# Shaping a minibinder against adenosylcobinamide kinase

The target, adenosylcobinamide kinase from Jeotgalibacillus: MGTVTVVIGGVRSGKTGWAEREALNRQKAIGGNLVYLASGVSFDREMKERIERHQRDRADGRWLTIEQPVNLPEALDQIPERGIVVWDCVTTWLTNELMRGSERAQIFHELSYFIKSVRMQADLYIVSNEVLSEPVFIEGFTSVYQRLIGEIHQMLVKESNRAFEMEAGLALIRKGEMLR

The starting design, a 68-residue minibinder: DDLFDKVLNMAKNLFKLSDEEAEELREEFKDEKVDYDDFEDDEEAYFDYVFKMLEKFYDFIEEKRRRR

The predicted pose of the binder on its target:
């Protein structure tokens, strides 16, 4: 059974870099194949070109990159045995799924199924963004979306072995302990 | 597909909009369309636009629904 780690933080919190460093350290400790699973890719060509630029920045030959903006289970057959997967990012994935019209129940089912399936063969580092909008009213749309992403984050923490909150470049342990 | 239309489709899902309500939003906010390039890997700006438009859509539709 692979280990599931969740890191949640705002923009420029260092959450992706931290997850990548943790995955590299894990590889040094137990071996395995590094995977960057990008859910920031949209259906738009311009977003794909931005994702490809990030791929080239990591082209030191150590990462397999998988693009999966929606329908996470389709990525399962591309993840190698003994993989170490960094999934970036839950919040963008959720937005992509909602934009294509996916129903709430399908979203939660696919997420749960994906996490359970990946951990049968790989370690998983889940990167998620805090919603950063300045709240004006508690009962407006911001509250509806914040509840949805909050429920997803609660599920992610429940399904994880470790959970971290990133604040100003520092990872604060919220669940679990250091891996060896 | 432009980002505005994708946000509108997201609103249809979240707010259970009728096709008529979706068209009202499209006409009311047509001048707020943007391209993905406007954000250039700036996730904060991207989400700020998305949430701002969803909030505007919600407020407009709720006001119209109250007057019916």
């Amino acid at each position: 059974m692979g280990t599931v780690t969740v890191v949640i933080g705002g923009v420029r919190s260092g959450k992706t870099g931290w997850a990548e460093r943790e995955a590299l350290n894990r590889q040094k400790a137990i071996g395995g194949n590094l995977v960057y699973l990008a859910s920031g890719v949209s259906f738009d060509r311009e977003m794909k070109e931005r994702i490809e630029r990030h791929q080239r920045d990591r082209a030191d030959g150590r990462w397999l990159t998988i693009e999966q903006p929606v329908n996470l289970p389709e990525a399962l057959d591309q993840i190698p045995e003994r993989g170490i997967v960094v999934w970036d990012c839950v919040t963008t994935w959720l937005t992509n799924e909602l934009m294509r019209g996916s129903e709430r129940a399908q979203i939660f089912h696919e997420l749960s199924y994906f996490i359970k399936s990946v951990r049968m063969q790989a370690d998983l580092y889940i990167v998620s963004n805090e919603v950063l909008s300045e709240p004006v009213f508690i009962e407006g749309f911001t509250s509806v979306y914040q509840r949805l992403i909050g429920e997803i984050h609660q599920m992610l923490v429940k399904e994880s072995n470790r959970a971290f909150e990133m604040e100003a470049g520092l990872a604060l342990i919220r669940k679990g302990e250091m891996l060896r | 597909d432009d980002l505005f239309d994708k946000v509108l489709n997201m609103a249809k899902n979240l707010f259970k909009l009728s096709d008529e309500e979706a068209e009202e939003l499209r006409e009311e906010f047509k001048d707020e369309k943007v391209d993905y390039d406007d954000f250039e890997d700036d996730e904060e700006a991207y989400f700020d636009y998305v949430f701002k438009m969803l909030e505007k859509f919600y407020d407009f539709i709720e006001e119209k629904r109250r007057r019916r």

The site is largely hydrophobic, built around the target's helical residues Thr92, Thr95, Leu98, Met99, Phe141 and Tyr145, with loops around the edge. The binder meets it with helices 1 and 3. All structures and binding changes here come from computation, not from the lab.

Each variant is compared with the working design, the best one so far.

## 1. Would Asp1Asn hurt how this binder sticks to the target?

Prediction: No, likely no real effect. The substitution removes a negative charge from the binder's first residue, but neither side chain makes a lasting contact with the target. Asp1 stays.

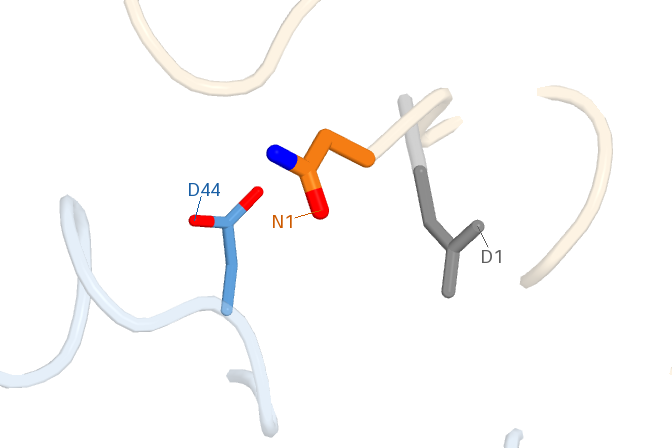
Asp1Asn with target Asp44, showing the old side chain in gray, the new one in orange and the target in blue. These views use one predicted model apiece and draw its polar contacts as dashes; the text goes by what most predictions agree on, which may be fewer bonds.

## 2. What is the verdict on Tyr58Lys?

Prediction: Neutral. Tyr58, on binder helix 3, rests against target Gly140 and Phe141, and lysine reaches both as well. Its long carbon chain may be an adequate stand-in for the ring. The working design keeps Tyr58.

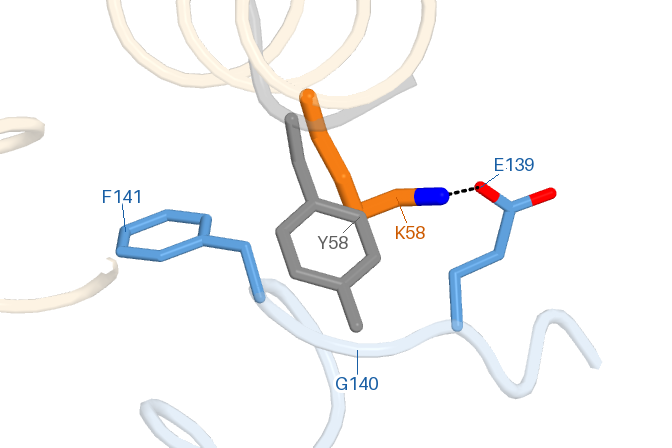
Tyr58Lys with target Glu139, Gly140 and Phe141.

## 3. How would Met10Val + Glu40Ala + Glu44Asp change the interaction?

Prediction: It would weaken it, leaving no reliable binding pose. Binder Met10 lies against target Thr95, Leu98, Met99 and Tyr145, while binder Glu44 forms a salt bridge with target Arg12. Their shorter replacements may not reach these partners. The binder's loop residue Glu40 has no stable contact to lose.

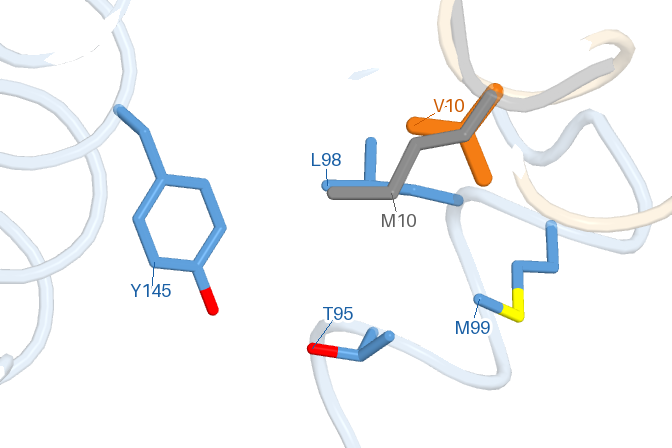
Met10Val, overlaid on the earlier design's pose, with target Thr95, Leu98, Met99 and Tyr145.

## 4. Would Lys6Tyr + Glu40Trp + Tyr58Thr hurt binding?

Prediction: Yes, it is expected to hurt, and the binder's placement becomes uncertain. A rigid ring replaces the flexible lysine lying on target Met99, another enters the binder's loop, and threonine offers less surface to target Gly140 and Phe141. Any of these could contribute.

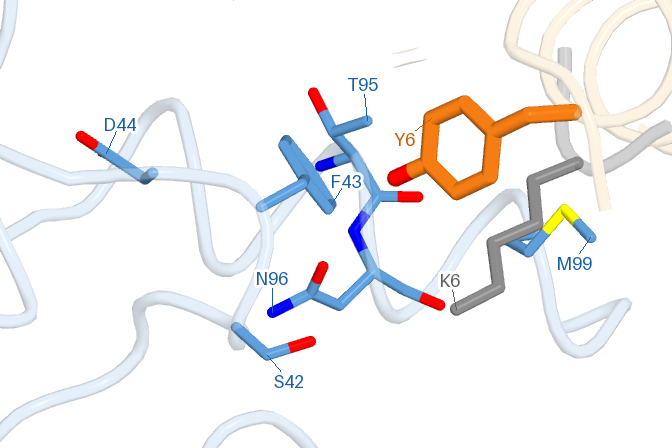
Lys6Tyr with target Phe43, Thr95 and Met99.

## 5. What is the verdict on Leu54Trp?

Prediction: Detrimental. Leu54, on binder helix 3, sits against target Phe141. With tryptophan there, no dependable pose emerges, which suggests too little room for a double ring.

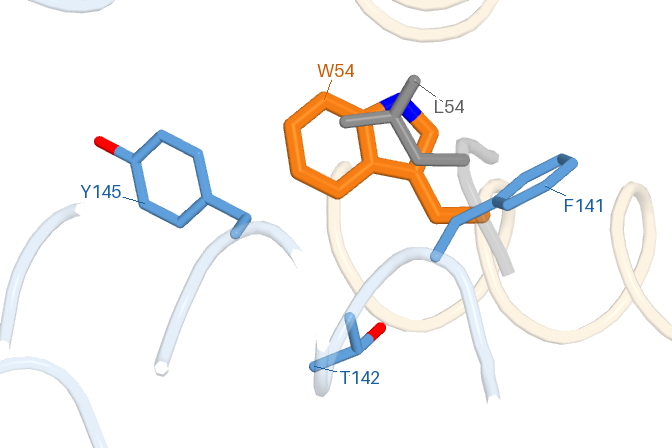
Leu54Trp with target Phe141, Thr142 and Tyr145.

## 6. How would Lys6Phe change the interaction?

Prediction: It would weaken it. Lys6, on binder helix 1, leans on target Met99, and phenylalanine leaves the complex without a convincing pose. Together with the tyrosine in variant 4, this suggests that rings fit poorly here, even beside a hydrophobic partner.

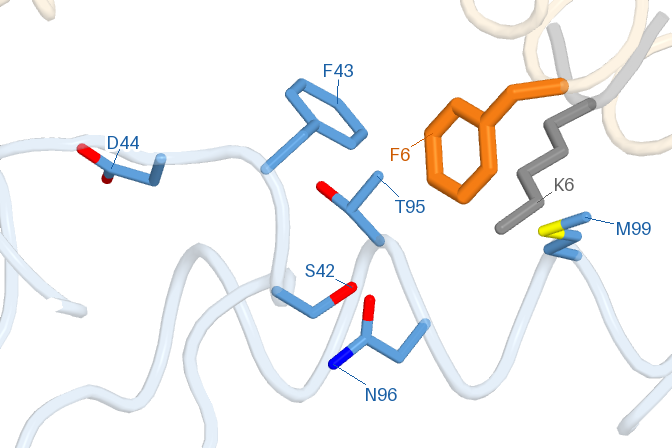
Lys6Phe with target Phe43, Thr95 and Met99.

## 7. Would Met10Leu + Asn13Lys + Phe51Lys hurt binding?

Prediction: Yes, it should hurt, and no clear pose remains. Binder Phe51 nestles among target Val131, Phe141 and Tyr145, where burying a charge would probably be costly. The variant also adds branching at binder position 10 and replaces Asn13, which hydrogen-bonds to the backbone of target Ser102, so the cause is not isolated.

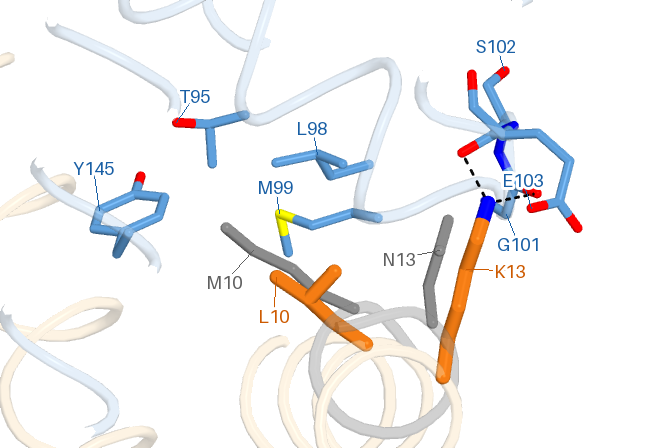
Asn13Lys and Met10Leu with target Leu98, Met99, Ser102 and Tyr145.

## 8. What is the verdict on Met10Tyr + Tyr46His + Glu55Gly?

Prediction: Detrimental, with no trustworthy pose. Binder Tyr46 and Glu55 only graze the target, making the well-packed Met10 the likelier source of trouble. Tyrosine may be too broad for its space, although glycine could also loosen binder helix 3.

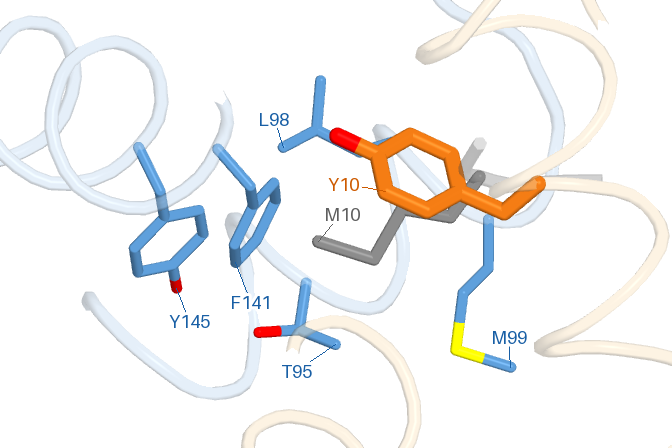
Met10Tyr with target Thr95, Leu98, Met99, Phe141 and Tyr145.

## 9. How would Leu14Arg + Phe15Trp + Phe51Tyr change the interaction?

Prediction: It would weaken it, and the binder finds no settled position. All three original residues touch target Phe141, and binder Leu14 also meets target Leu98. Adding a charge, a larger ring and a hydroxyl at once plausibly disrupts this nonpolar cluster. The starting sequence remains the working design.

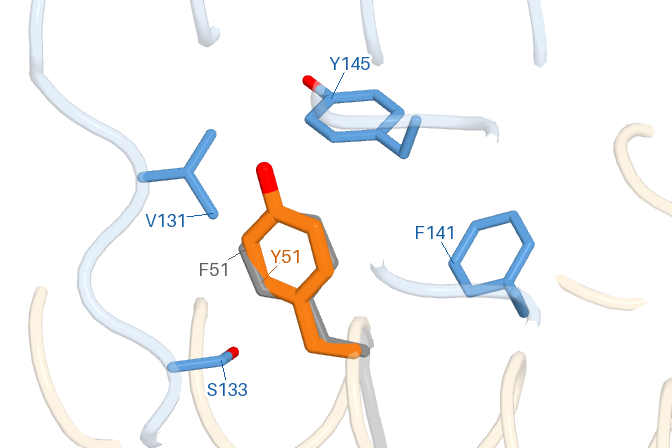
Phe51Tyr, overlaid on the earlier design's pose, with target Val131, Phe141 and Tyr145.

## 10. Would Asn13Val hurt binding?

Prediction: No, it should actually help a great deal. On binder helix 1, valine gives up asparagine's hydrogen bond to the backbone of target Ser102 and instead rests on target Leu98 and Gly101. Next door, binder Leu14 gains contact with target Val144.

Extending the hydrophobic patch seems to be worth more than a hydrogen bond at its rim, where water competes. This variant becomes the working design.

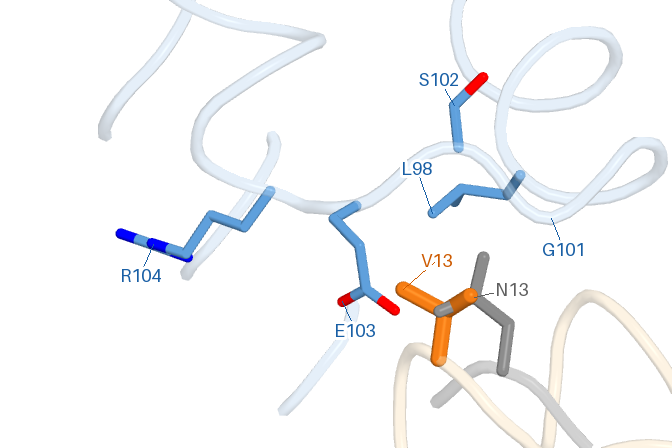
Asn13Val with target Leu98, Gly101, Ser102 and Glu103.

## 11. What is the verdict on Lys6Met + Tyr46Phe + Leu54Gly?

Prediction: Beneficial. Methionine keeps lysine's flexibility without its charge, touching target Phe43 as well as Met99. The ring at binder position 46 shifts from target Val41 to Met99.

Gly54 largely gives up contact with target Phe141, but binder Met10 now reaches that residue and binder Glu55 hydrogen-bonds to its backbone, while binder Tyr58 loses touch with it. Less bulk may let the helix settle differently. No one substitution can claim the gain, and all three carry forward.

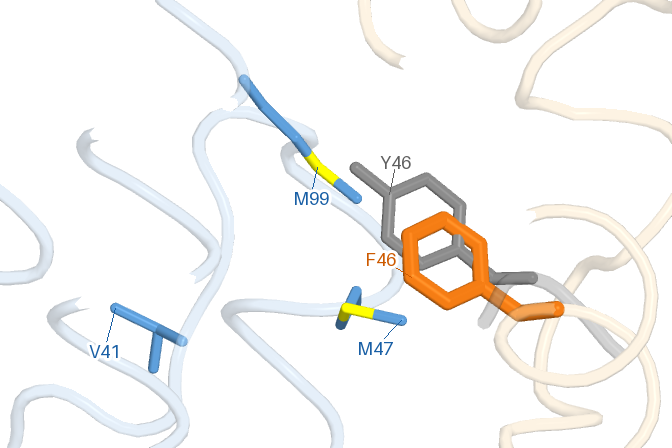
Tyr46Phe with target Val41, Met47 and Met99.

## 12. How would Asp41Gly + Asp42Glu + Glu43Tyr change the interaction?

Prediction: It would strengthen it. Binder Asp41 and Glu43 give up salt bridges to target Arg50. In exchange, Tyr43 on helix 3 fits against target Val11, Thr92 and Asn129, hydrogen-bonding to the last. In the preceding loop, Gly41 makes a backbone-to-backbone hydrogen bond with target Phe43, which Glu42 only brushes.

Binder Glu44 also regains its salt bridge to target Arg12, and binder Phe47 reaches target Val131. Close packing with well-placed hydrogen bonds apparently outweighs the lost charge pairs. All three substitutions join the working design.

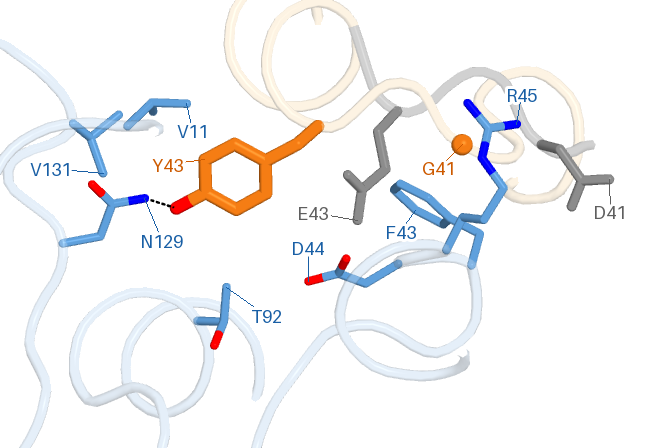
Glu43Tyr and Asp41Gly with target Val11, Phe43, Thr92 and Asn129.

## 13. Would Met10Tyr + Phe47Ser + Tyr58Lys hurt binding?

Prediction: Yes, severely, with no credible pose left. Serine removes the ring that covers target Thr92, Thr95 and Val131, and tyrosine again displaces the binder's central methionine. Tyr58Lys alone made little difference on the starting design, so suspicion falls on the other two.

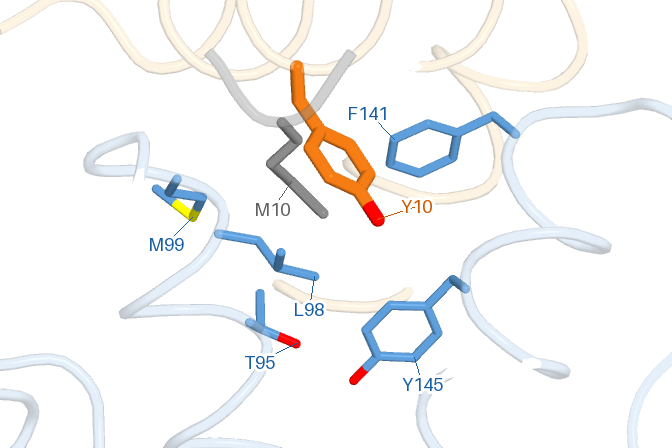
Met10Tyr with target Thr95, Leu98, Met99, Phe141 and Tyr145.

## 14. What is the verdict on Phe15Met + Glu42Leu + Phe46Asn?

Prediction: Strongly detrimental. Binder Phe46 spans target Val41, Phe43, Thr95 and Met99, whereas the small, polar asparagine holds none of them. Binder Met15 only skims target Phe141 and loses Val144, and binder Leu42 finds no lasting partner.

The binder loop's hydrogen bonds to target Ser42 and Phe43 disappear, as does the salt bridge to target Arg12. Removing two rings probably costs far more than the new contacts elsewhere return.

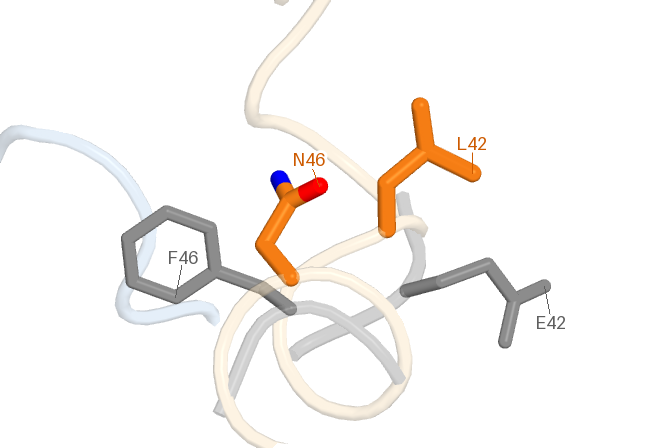
Phe46Asn and Glu42Leu, with the old binder overlaid on the new pose and no target residue near enough to draw.

## 15. How would Ala11Gly + Tyr43Phe + Phe51Tyr change the interaction?

Prediction: It would weaken it greatly. Without its hydroxyl, binder residue 43 loses the hydrogen bond to target Asn129 and shifts toward target Val41 and Asp44. With a hydroxyl added, binder residue 51 loses target Val131 and Leu132.

Gly11 drops a faint contact with target Phe141 and may soften binder helix 1, and the salt bridge to target Arg12 goes too. The effects are entangled, but a hydroxyl seems useful only where it has a partner.

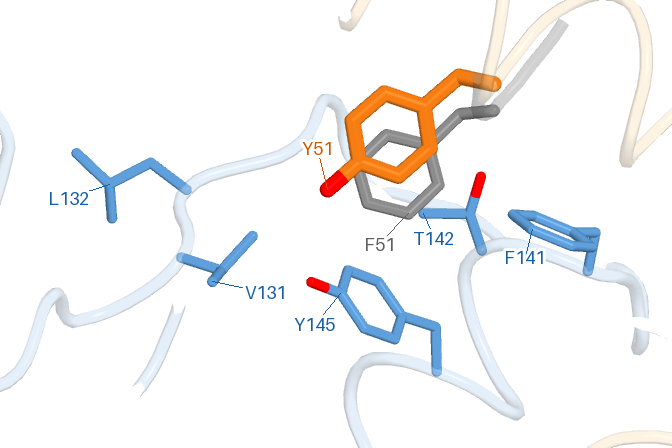
Phe51Tyr with target Val131, Leu132, Phe141 and Tyr145.

## 16. Would Met6Ile + Val7Ala + Phe47Tyr hurt binding?

Prediction: Yes, by a wide margin. Binder Ile6 still touches target Met99, and position 7 stays marginal. The clearest change is at binder position 47, where tyrosine loses target Thr92 and Val131 and only grazes Thr95 and Tyr145. Its hydroxyl may not fit this snug spot. Binder Met10 also slips off target Thr95.

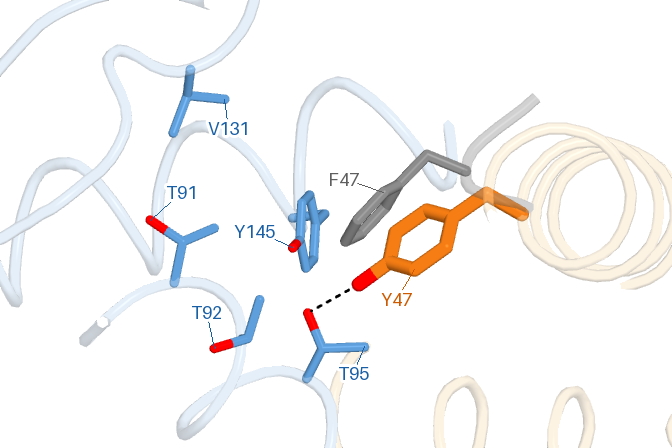
Phe47Tyr with target Thr92, Thr95, Val131 and Tyr145.

## 17. What is the verdict on Leu3His + Phe39Leu + Glu40Met?

Prediction: Strongly detrimental. His3, on binder helix 1, gains contact with target Phe43, but the binder's loop lets go of that residue. Leu39 lacks the old ring's contact, Met40 finds no partner, and binder Tyr36 and Gly41 lose their hydrogen bonds to the target backbone. Binder Phe39 may help hold this loop in place.

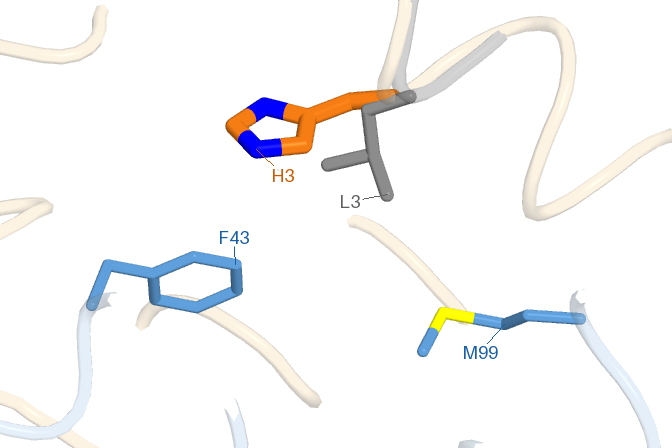
Leu3His with target Phe43 and Met99.

## The resulting design

The best design is variant 12, carrying Lys6Met + Asn13Val + Asp41Gly + Asp42Glu + Glu43Tyr + Tyr46Phe + Leu54Gly. It is predicted to bind far better than the start, with a confidently modelled interface.

Its sequence: DDLFDMVLNMAKVLFKLSDEEAEELREEFKDEKVDYDDFEGEYEAFFDYVFKMGEKFYDFIEEKRRRR

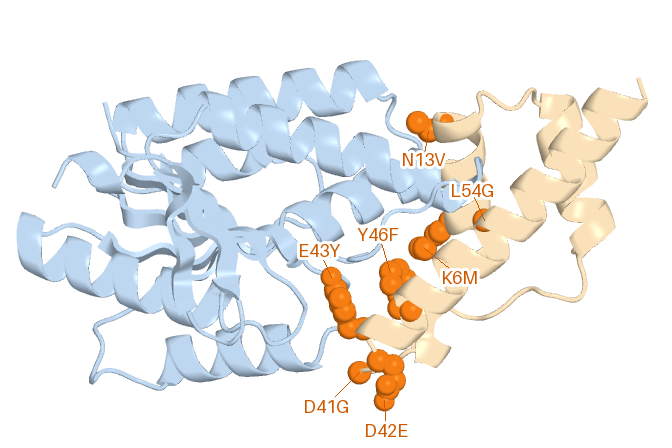
The final complex, with the target in pale blue, the binder in pale orange and side chains that differ from the start as orange spheres.

## What this target wants from a binder

The predictions favor nonpolar cover over target Leu98, Met99 and Phe141. On binder helix 1, that means flexible methionines at 6 and 10, valine at 13, leucine at 14 and phenylalanine at 15. On helix 3, it means phenylalanines at 46, 47 and 51, with little bulk at 54.

Around this core, they favor polar groups with definite partners: binder Tyr43 with target Asn129, binder Glu44 with target Arg12, and binder Glu55 with target Phe141 and Thr142. The binder's loop does best with Tyr36, Phe39 and Gly41 gathered around target Phe43. Binder positions 1 and 58 look tolerant.

The predictions discourage rings at binder positions 6, 10 and 54, charges at 14 and 51, hydroxyls at 47 and 51, and a small polar residue at 46. Only Asn13Val, Lys6Phe and Leu54Trp shift the predicted outcome when tested alone, so the other preferences are inferred from combinations and contacts.